The starting design is an antibody Fv that lies across the helices and loops of its target, an HTH domain-containing protein from Pseudomonadaceae.

Target sequence: MAVESKPQFPRGDVRRLLRLALAMAELERPTLNALAAETGHHKQTILDDVPRLREQLGVQVEKEGAEYRLVDWGPVIKKAGIKKLLQGQLS

Starting design: VH: QVQLVQSGSEVKKPGASVKVSCKASGYDFTDHRISWVRQAPGQGLEWMGWISPFFRTNKYGNNLQGRVTVTTDTSTATAYMEVRSLTSDDTAVYYCAREPQKSDTSNYWVWGQGTLVTVSS VL: DVVMTQSPLSLPVTLGQPASISCRSSQSLLPEPDELYLNWFQQRPGQSPRRLIYKVSNRVSGVPDRFSGSGSGTTFTLKISRVEAEDVGIYYCMQDYNVPYTFGQGTKVEIK

Structure prediction before any mutation:
Amino acid sequence: MAVESKPQFPRGDVRRLLRLALAMAELERPTLNALAAETGHHKQTILDDVPRLREQLGVQVEKEGAEYRLVDWGPVIKKAGIKKLLQGQLS
Amino acid sequence: QVQLVQSGSEVKKPGASVKVSCKASGYDFTDHRISWVRQAPGQGLEWMGWISPFFRTNKYGNNLQGRVTVTTDTSTATAYMEVRSLTSDDTAVYYCAREPQKSDTSNYWVWGQGTLVTVSS
Amino acid sequence: DVVMTQSPLSLPVTLGQPASISCRSSQSLLPEPDELYLNWFQQRPGQSPRRLIYKVSNRVSGVPDRFSGSGSGTTFTLKISRVEAEDVGIYYCMQDYNVPYTFGQGTKVEIK
Repeated sequence: MAVESKPQFPRGDVRRLLRLALAMAELERPTLNALAAETGHHKQTILDDVPRLREQLGVQVEKEGAEYRLVDWGPVIKKAGIKKLLQGQLS
Repeated sequence: QVQLVQSGSEVKKPGASVKVSCKASGYDFTDHRISWVRQAPGQGLEWMGWISPFFRTNKYGNNLQGRVTVTTDTSTATAYMEVRSLTSDDTAVYYCAREPQKSDTSNYWVWGQGTLVTVSS
Repeated sequence: DVVMTQSPLSLPVTLGQPASISCRSSQSLLPEPDELYLNWFQQRPGQSPRRLIYKVSNRVSGVPDRFSGSGSGTTFTLKISRVEAEDVGIYYCMQDYNVPYTFGQGTKVEIK
């Protein structure tokens, strides 16, 4: 049986930002290494996307030590909606 | 209550493959990683890999890549672990375990009961 | 891989006495604070493992307060203040900072 490949998203795809935000909210220890492993995103891409979460989506992220913590989803984004969108449940 | 129930024990010959199932219940299956850990008789624990069903990502232990595949079927809330090209060194109890997420105040790893795979010539 | 080394590998103890298990990592579990990525698991005879301690020193819900963890840098310790009969089993440290996760060899705690 073939190993399931991880999703790839082009630069600028909002789904990449939403996957990252969700991983930050859910991982017990959202370090750069853990975020890269969980999402399949390259580490530099994650570093570039962190400020975009605030700038583009209003999602507040704080870095505490090695961890990128999602502290506030902001006024626009809802976690449950992200999960439905990324699972293809919003058709 | 969260529960992981694994498939029954298996006896295999060298060169064969084995696929162990891990049926999850009591939670949203896609919300948590599933790790696989094995333990040879009289030996310690060895992490084999994990799969993240929602993110569709996985990682494997070293020296296991190429022979081990982990997968999921979200419609049945079941994780699978397959080991190919078995040798007697693969004789072990194989466990699945659900890792916690940040919102879990209990901080439990939830383990299946284990599946004994015996590889004998 | 990060190698986790436990000592002792076998630990006979008398009921009601303290027990101490050491774990050393081959690399600092960096970046900061480096000791946050150390877990302790217990495996009682014939049972699946269970997590006792996460983030070096935090007890998992329902774990008795006679269990405590400490450590810094590359050296970590699990202590049982007063060993009870139910504490018999094998104890493993595990790092979850890097993939692959790695376990120590295990410490078998026995009464006597």

Numbering runs sequentially along each chain. Binder residues carry VH or VL, and unlabelled residues are the target's. All structures and effects here come from computation, not experiment.

VH Phe54 and VH Phe55 rest on a helical patch around Leu22, while VH Arg33, VH Ser52 and VH Thr57 converge on Glu38. CDR-H3 pairs with the backbone of Glu26, and VL Tyr37 lies against Arg29 and Thr31 while hydrogen bonding to Glu67. Each mutant is compared with the reference, the best design so far.

The first mutant changes VL glutamate 32 to tyrosine and VL tyrosine 97 to valine. Predicted affinity rises, making this the reference. The new ring rests on Gly65 and Ala66, which the glutamate only grazed, and the valine brushes Arg29. A backbone hydrogen bond to Arg29 passes from VL Leu36 to VL Asp96. Either edit could be responsible.

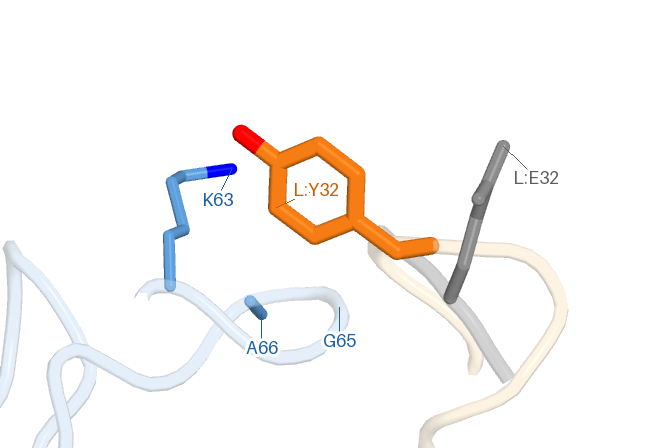
VL glutamate 32 (gray) to tyrosine (orange), with target Lys63, Gly65 and Ala66 in blue. Throughout, dashed lines are the polar contacts of just the one model drawn; a bond that most other predictions lack is treated as absent in the text.

Changing VH phenylalanine 54 to isoleucine and VH glutamine 101 to aspartate leaves predicted affinity about level, so the reference stays. Isoleucine keeps Leu86 and Gln87 but loses Leu22 and Lys83, and aspartate puts negative charge beside Glu26. The contacts do not explain why this is tolerated.

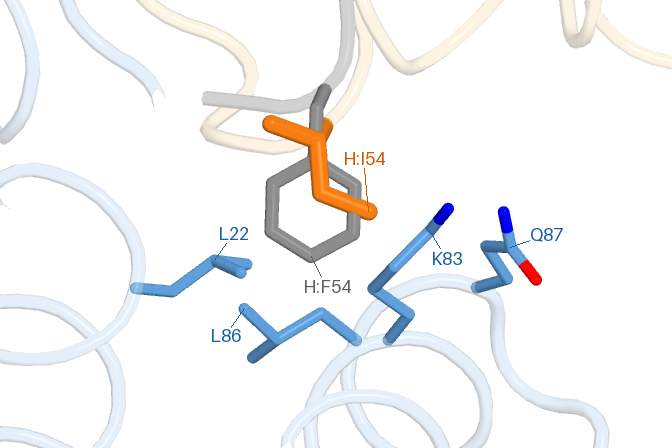
VH phenylalanine 54 to isoleucine, with target Leu22, Lys83, Leu86 and Gln87.

With VH asparagine 107 to arginine, predicted affinity rises, and the edit joins the reference. Asparagine hardly reaches Glu28, whereas arginine lies against it and forms a salt bridge. Length and positive charge probably suit this acidic loop. VH Gln101 also gains a hydrogen bond to Glu26.

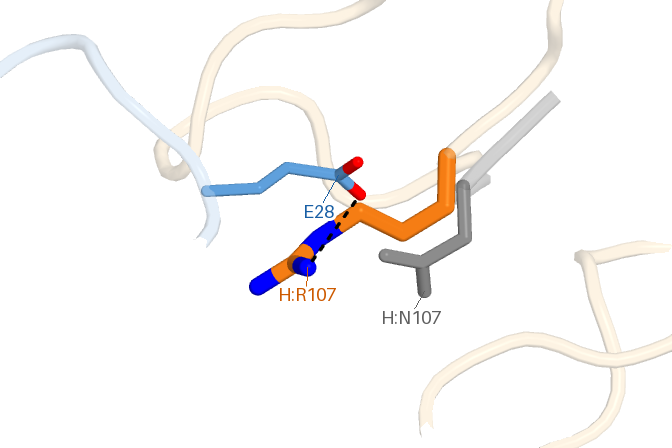
VH asparagine 107 to arginine, with target Glu28.

The next mutant combines VH threonine 30 to serine, VH arginine 33 to lysine and VH threonine 57 to asparagine. Predicted affinity falls, and the edits are dropped. Serine still grazes Gln87, and lysine keeps the Glu38 salt bridge. Asparagine bonds to the backbone of Ala37 and Glu38, but both it and VH Phe55 lose Thr39. Looser packing there may contribute.

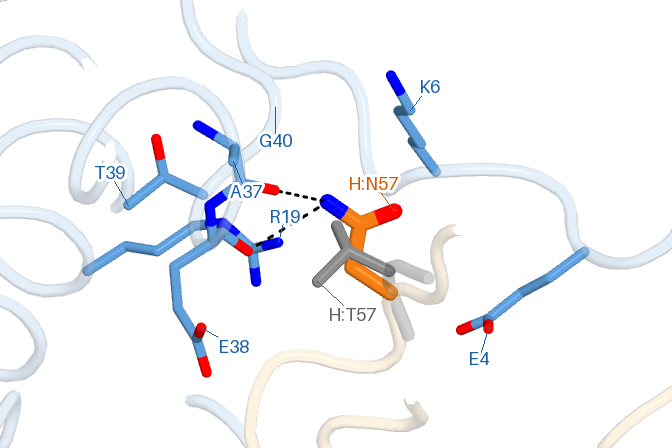
VH threonine 57 to asparagine, with target Lys6, Ala37, Glu38 and Thr39.

VH phenylalanine 54 to glutamate, VL tyrosine 32 to leucine and VL tyrosine 37 to arginine together make predicted affinity fall steeply. The mutant cannot be placed reliably, so its contacts are unknown. Plausibly, glutamate is a poor partner for Leu22 and Leu86, and arginine is repelled by Arg29.

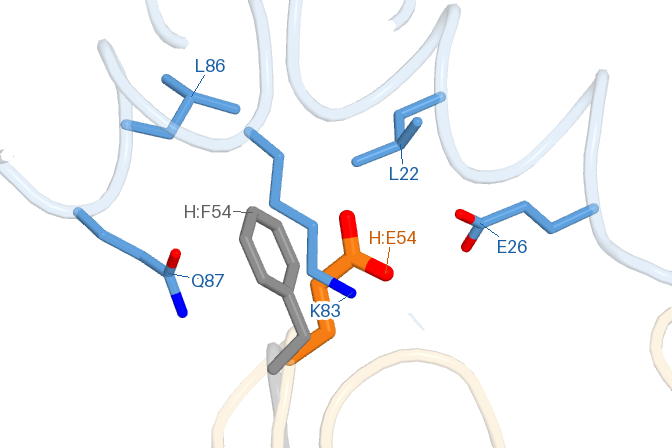
VH phenylalanine 54 to glutamate, laid onto the reference pose, with target Leu22, Lys83 and Leu86.

After VL tyrosine 32 to histidine, predicted affinity is essentially unchanged, and tyrosine stays. In the current reference it covers Gly65 and Ala66 and hydrogen bonds to Lys63, whereas histidine makes no lasting contact. Those interactions therefore seem to contribute little.

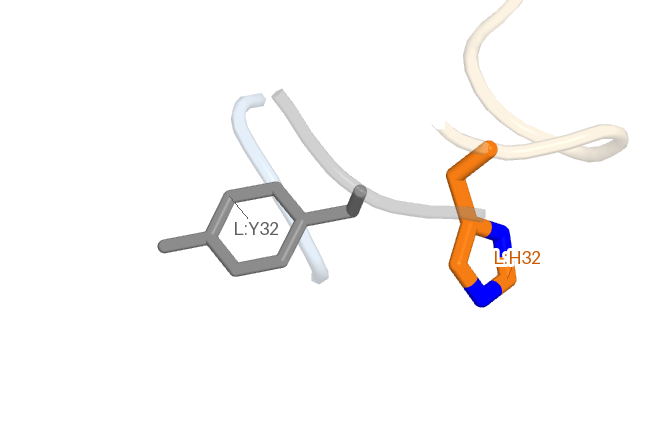
VL tyrosine 32 to histidine, with the old binder laid onto the new pose.

Pairing VL proline 31 to glycine with VL tyrosine 32 to tryptophan brings a large fall in predicted affinity. The proline's packing against Ala66 gives way to glancing contacts, and tryptophan settles on Glu64, Glu67 and Arg69. Glycine may loosen the loop, or the larger ring may displace it; new contacts alone guarantee nothing.

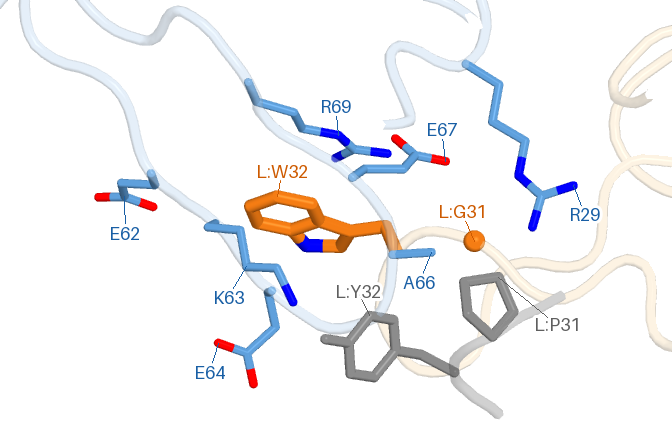
VL proline 31 to glycine and tyrosine 32 to tryptophan, the old binder laid onto the new pose, with target Glu64, Ala66, Glu67 and Arg69.

Another mutant carries VH asparagine 58 to aspartate, VH lysine 102 to valine and VH tyrosine 108 to arginine. Predicted affinity rises, and all three enter the reference. Valine gives up the lysine's hydrogen bond to the Met24 backbone, keeps the backbone pairing with Glu26, and nestles against Glu26 and Glu28. A branched side chain may steady this pairing. The other two positions make no stable target contact before or after, but could act indirectly.

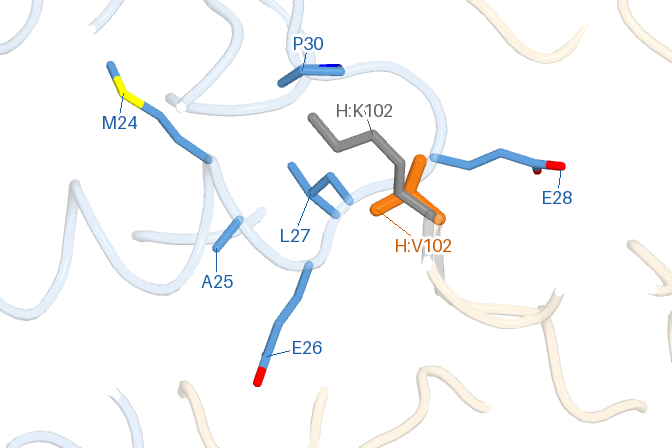
VH lysine 102 to valine, with target Met24, Glu26 and Glu28.

With VH arginine 33 to tyrosine and VL tyrosine 37 to phenylalanine, predicted affinity falls sharply. The salt bridge to Glu38 becomes a hydrogen bond. Phenylalanine still covers Arg29 and Thr31 but lacks the hydroxyl that bonds to Glu67, and the binder shifts. Either polar loss could matter.

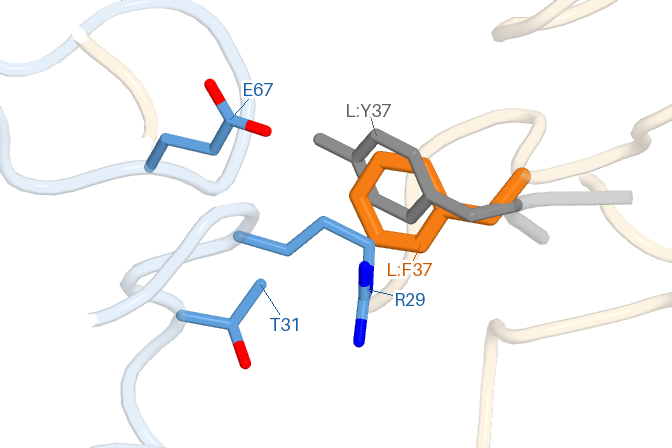
VL tyrosine 37 to phenylalanine, with target Arg29, Thr31 and Glu67.

Combining VH aspartate 31 to glutamate, VH valine 102 to glycine and VL tyrosine 37 to asparagine makes predicted affinity fall. Glutamate preserves the salt bridge to Lys83. Glycine bonds to the backbone of Glu26 and Leu27 but has no side chain to pack, and asparagine keeps Arg29 while losing Thr31 and Glu67. The smaller residues probably cover too little surface.

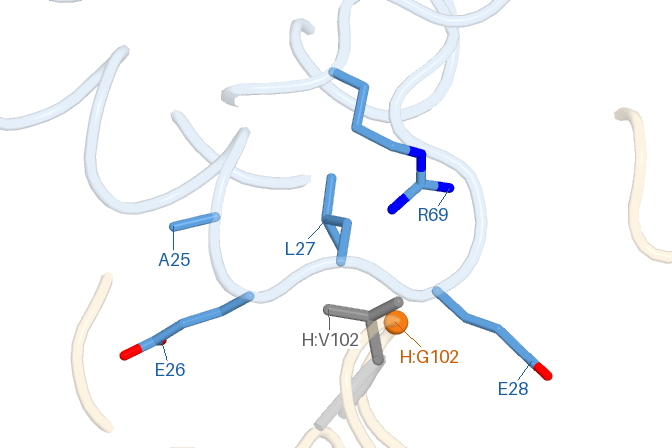
VH valine 102 to glycine, with target Glu26, Leu27 and Glu28.

For VH aspartate 31 to glutamine with VH valine 102 to methionine, the result is a fall in predicted affinity. Glutamine removes a like charge near Glu26 but reduces the Lys83 salt bridge to a hydrogen bond. Methionine keeps the backbone pairing and stretches to Pro30 and Arg69. The lost charge pair or the more flexible side chain may be the cost.

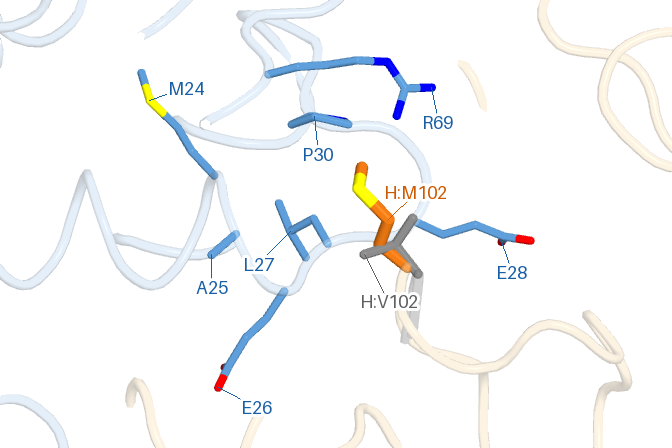
VH valine 102 to methionine, with target Glu26, Leu27, Glu28, Pro30 and Arg69.

When VH serine 52 to asparagine accompanies VH arginine 107 to tyrosine, predicted affinity falls a long way. Asparagine retains the hydrogen bond to Glu38, but tyrosine lets go of Glu28. The missing salt bridge is the likelier cause, although the bulkier asparagine may add to it.

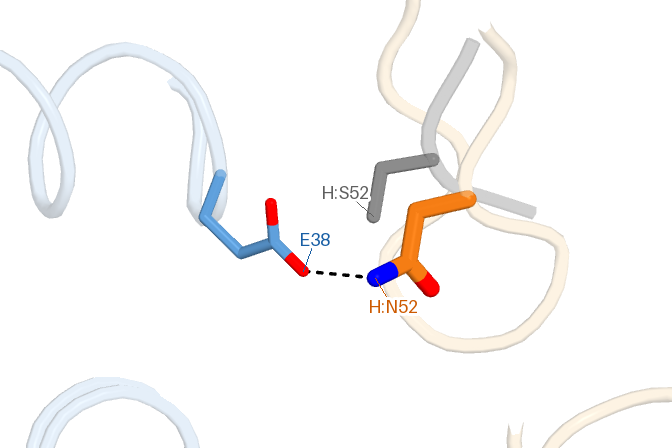
VH serine 52 to asparagine, with target Glu38.

VH glutamate 99 to leucine plus VL leucine 36 to threonine leaves predicted affinity about where it was, and neither is kept. The glutamate only skims Arg29, and neither new residue holds the target. The binder shifts, gaining salt bridges to Lys79 and Lys83 while losing VH Trp50's packing on Ala37 and a hydrogen bond to Arg19.

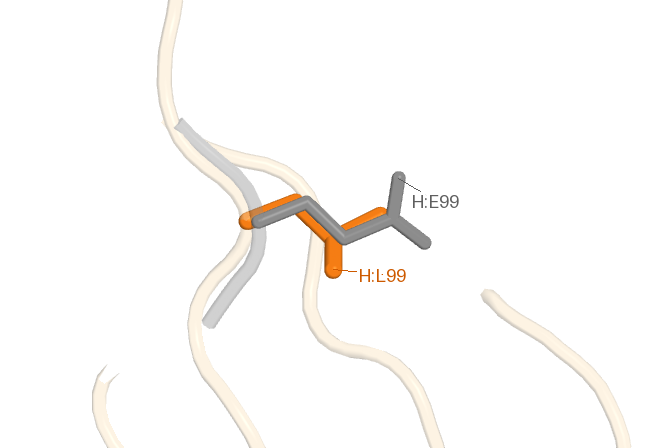
VH glutamate 99 to leucine in the double mutant, with the old binder laid onto the new pose.

On changing VH arginine 107 to lysine, predicted affinity falls. Lysine keeps the charge but scarcely reaches Glu28, and the salt bridge disappears. Arginine's longer reach and broad guanidinium group appear to matter beyond charge alone.

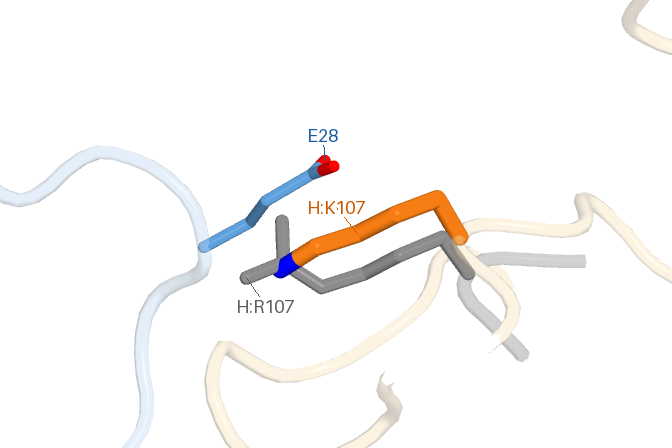
VH arginine 107 to lysine, with target Glu28.

Alone, VH glutamate 99 to leucine barely moves predicted affinity, and the reference stands. The faint Arg29 contact goes, and the same shift trades contacts at Ala37 and Arg19 for ones at Lys79 and Lys83. This edit thus suffices for the shift, whose gains and losses seem to cancel.

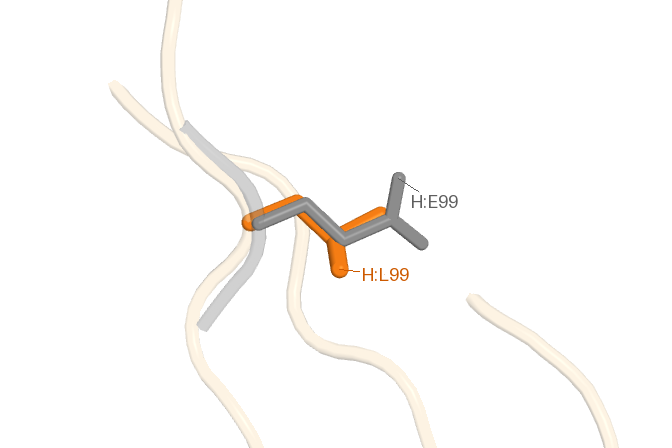
VH glutamate 99 to leucine alone, with the old binder laid onto the new pose.

With VH threonine 30 to isoleucine, predicted affinity holds steady, and threonine remains. Isoleucine leans on Gln87, which threonine only grazes, but the added contact apparently offers little.

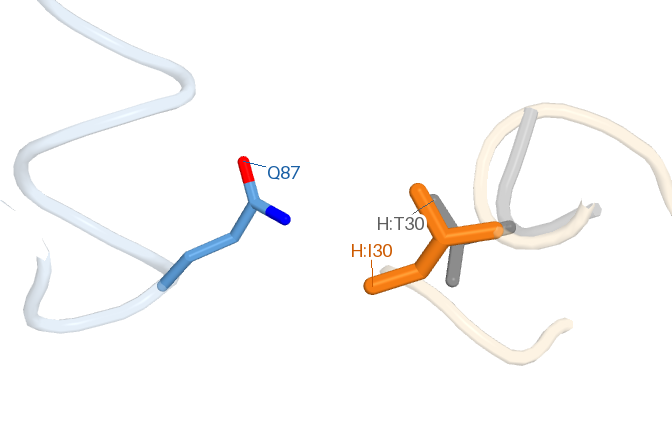
VH threonine 30 to isoleucine, with target Gln87.

The best design overall carries VL Tyr32, VL Val97, VH Asp58, VH Val102, VH Arg107 and VH Arg108. Its predicted affinity is far above that of the start, and its interface is modelled with confidence.

Final design: VH: QVQLVQSGSEVKKPGASVKVSCKASGYDFTDHRISWVRQAPGQGLEWMGWISPFFRTDKYGNNLQGRVTVTTDTSTATAYMEVRSLTSDDTAVYYCAREPQVSDTSRRWVWGQGTLVTVSS VL: DVVMTQSPLSLPVTLGQPASISCRSSQSLLPYPDELYLNWFQQRPGQSPRRLIYKVSNRVSGVPDRFSGSGSGTTFTLKISRVEAEDVGIYYCMQDVNVPYTFGQGTKVEIK

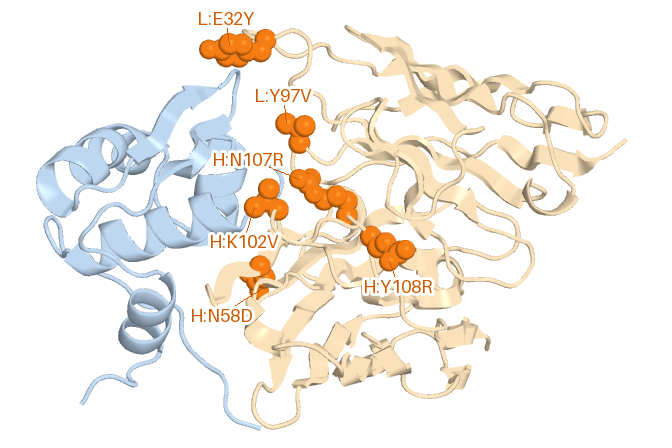
The final complex, with the target pale blue, the binder pale orange and the changed side chains as orange spheres.

The predictions favor a binder that grips the target loop from Glu26 to Arg29. The clearest preference is arginine at VH 107, facing Glu28. With support only from combined edits, they also favor valine at VH 102 beside the backbone pairing, tyrosine at VL 37 spanning Arg29 and Glu67, arginine at VH 33 for Glu38, and an acid at VH 31 for Lys83. Hydrophobic side chains at VH 54 and VH 55 cover the patch around Leu22, though VH 55 is never varied.

VH 30 and VH 99 tolerate the single edits tried, as does VL 32. The changes to avoid are lysine or tyrosine at VH 107 and, less certainly, replacing VL Tyr37, putting charge at VH 54, or pairing glycine with tryptophan at VL 31 and VL 32.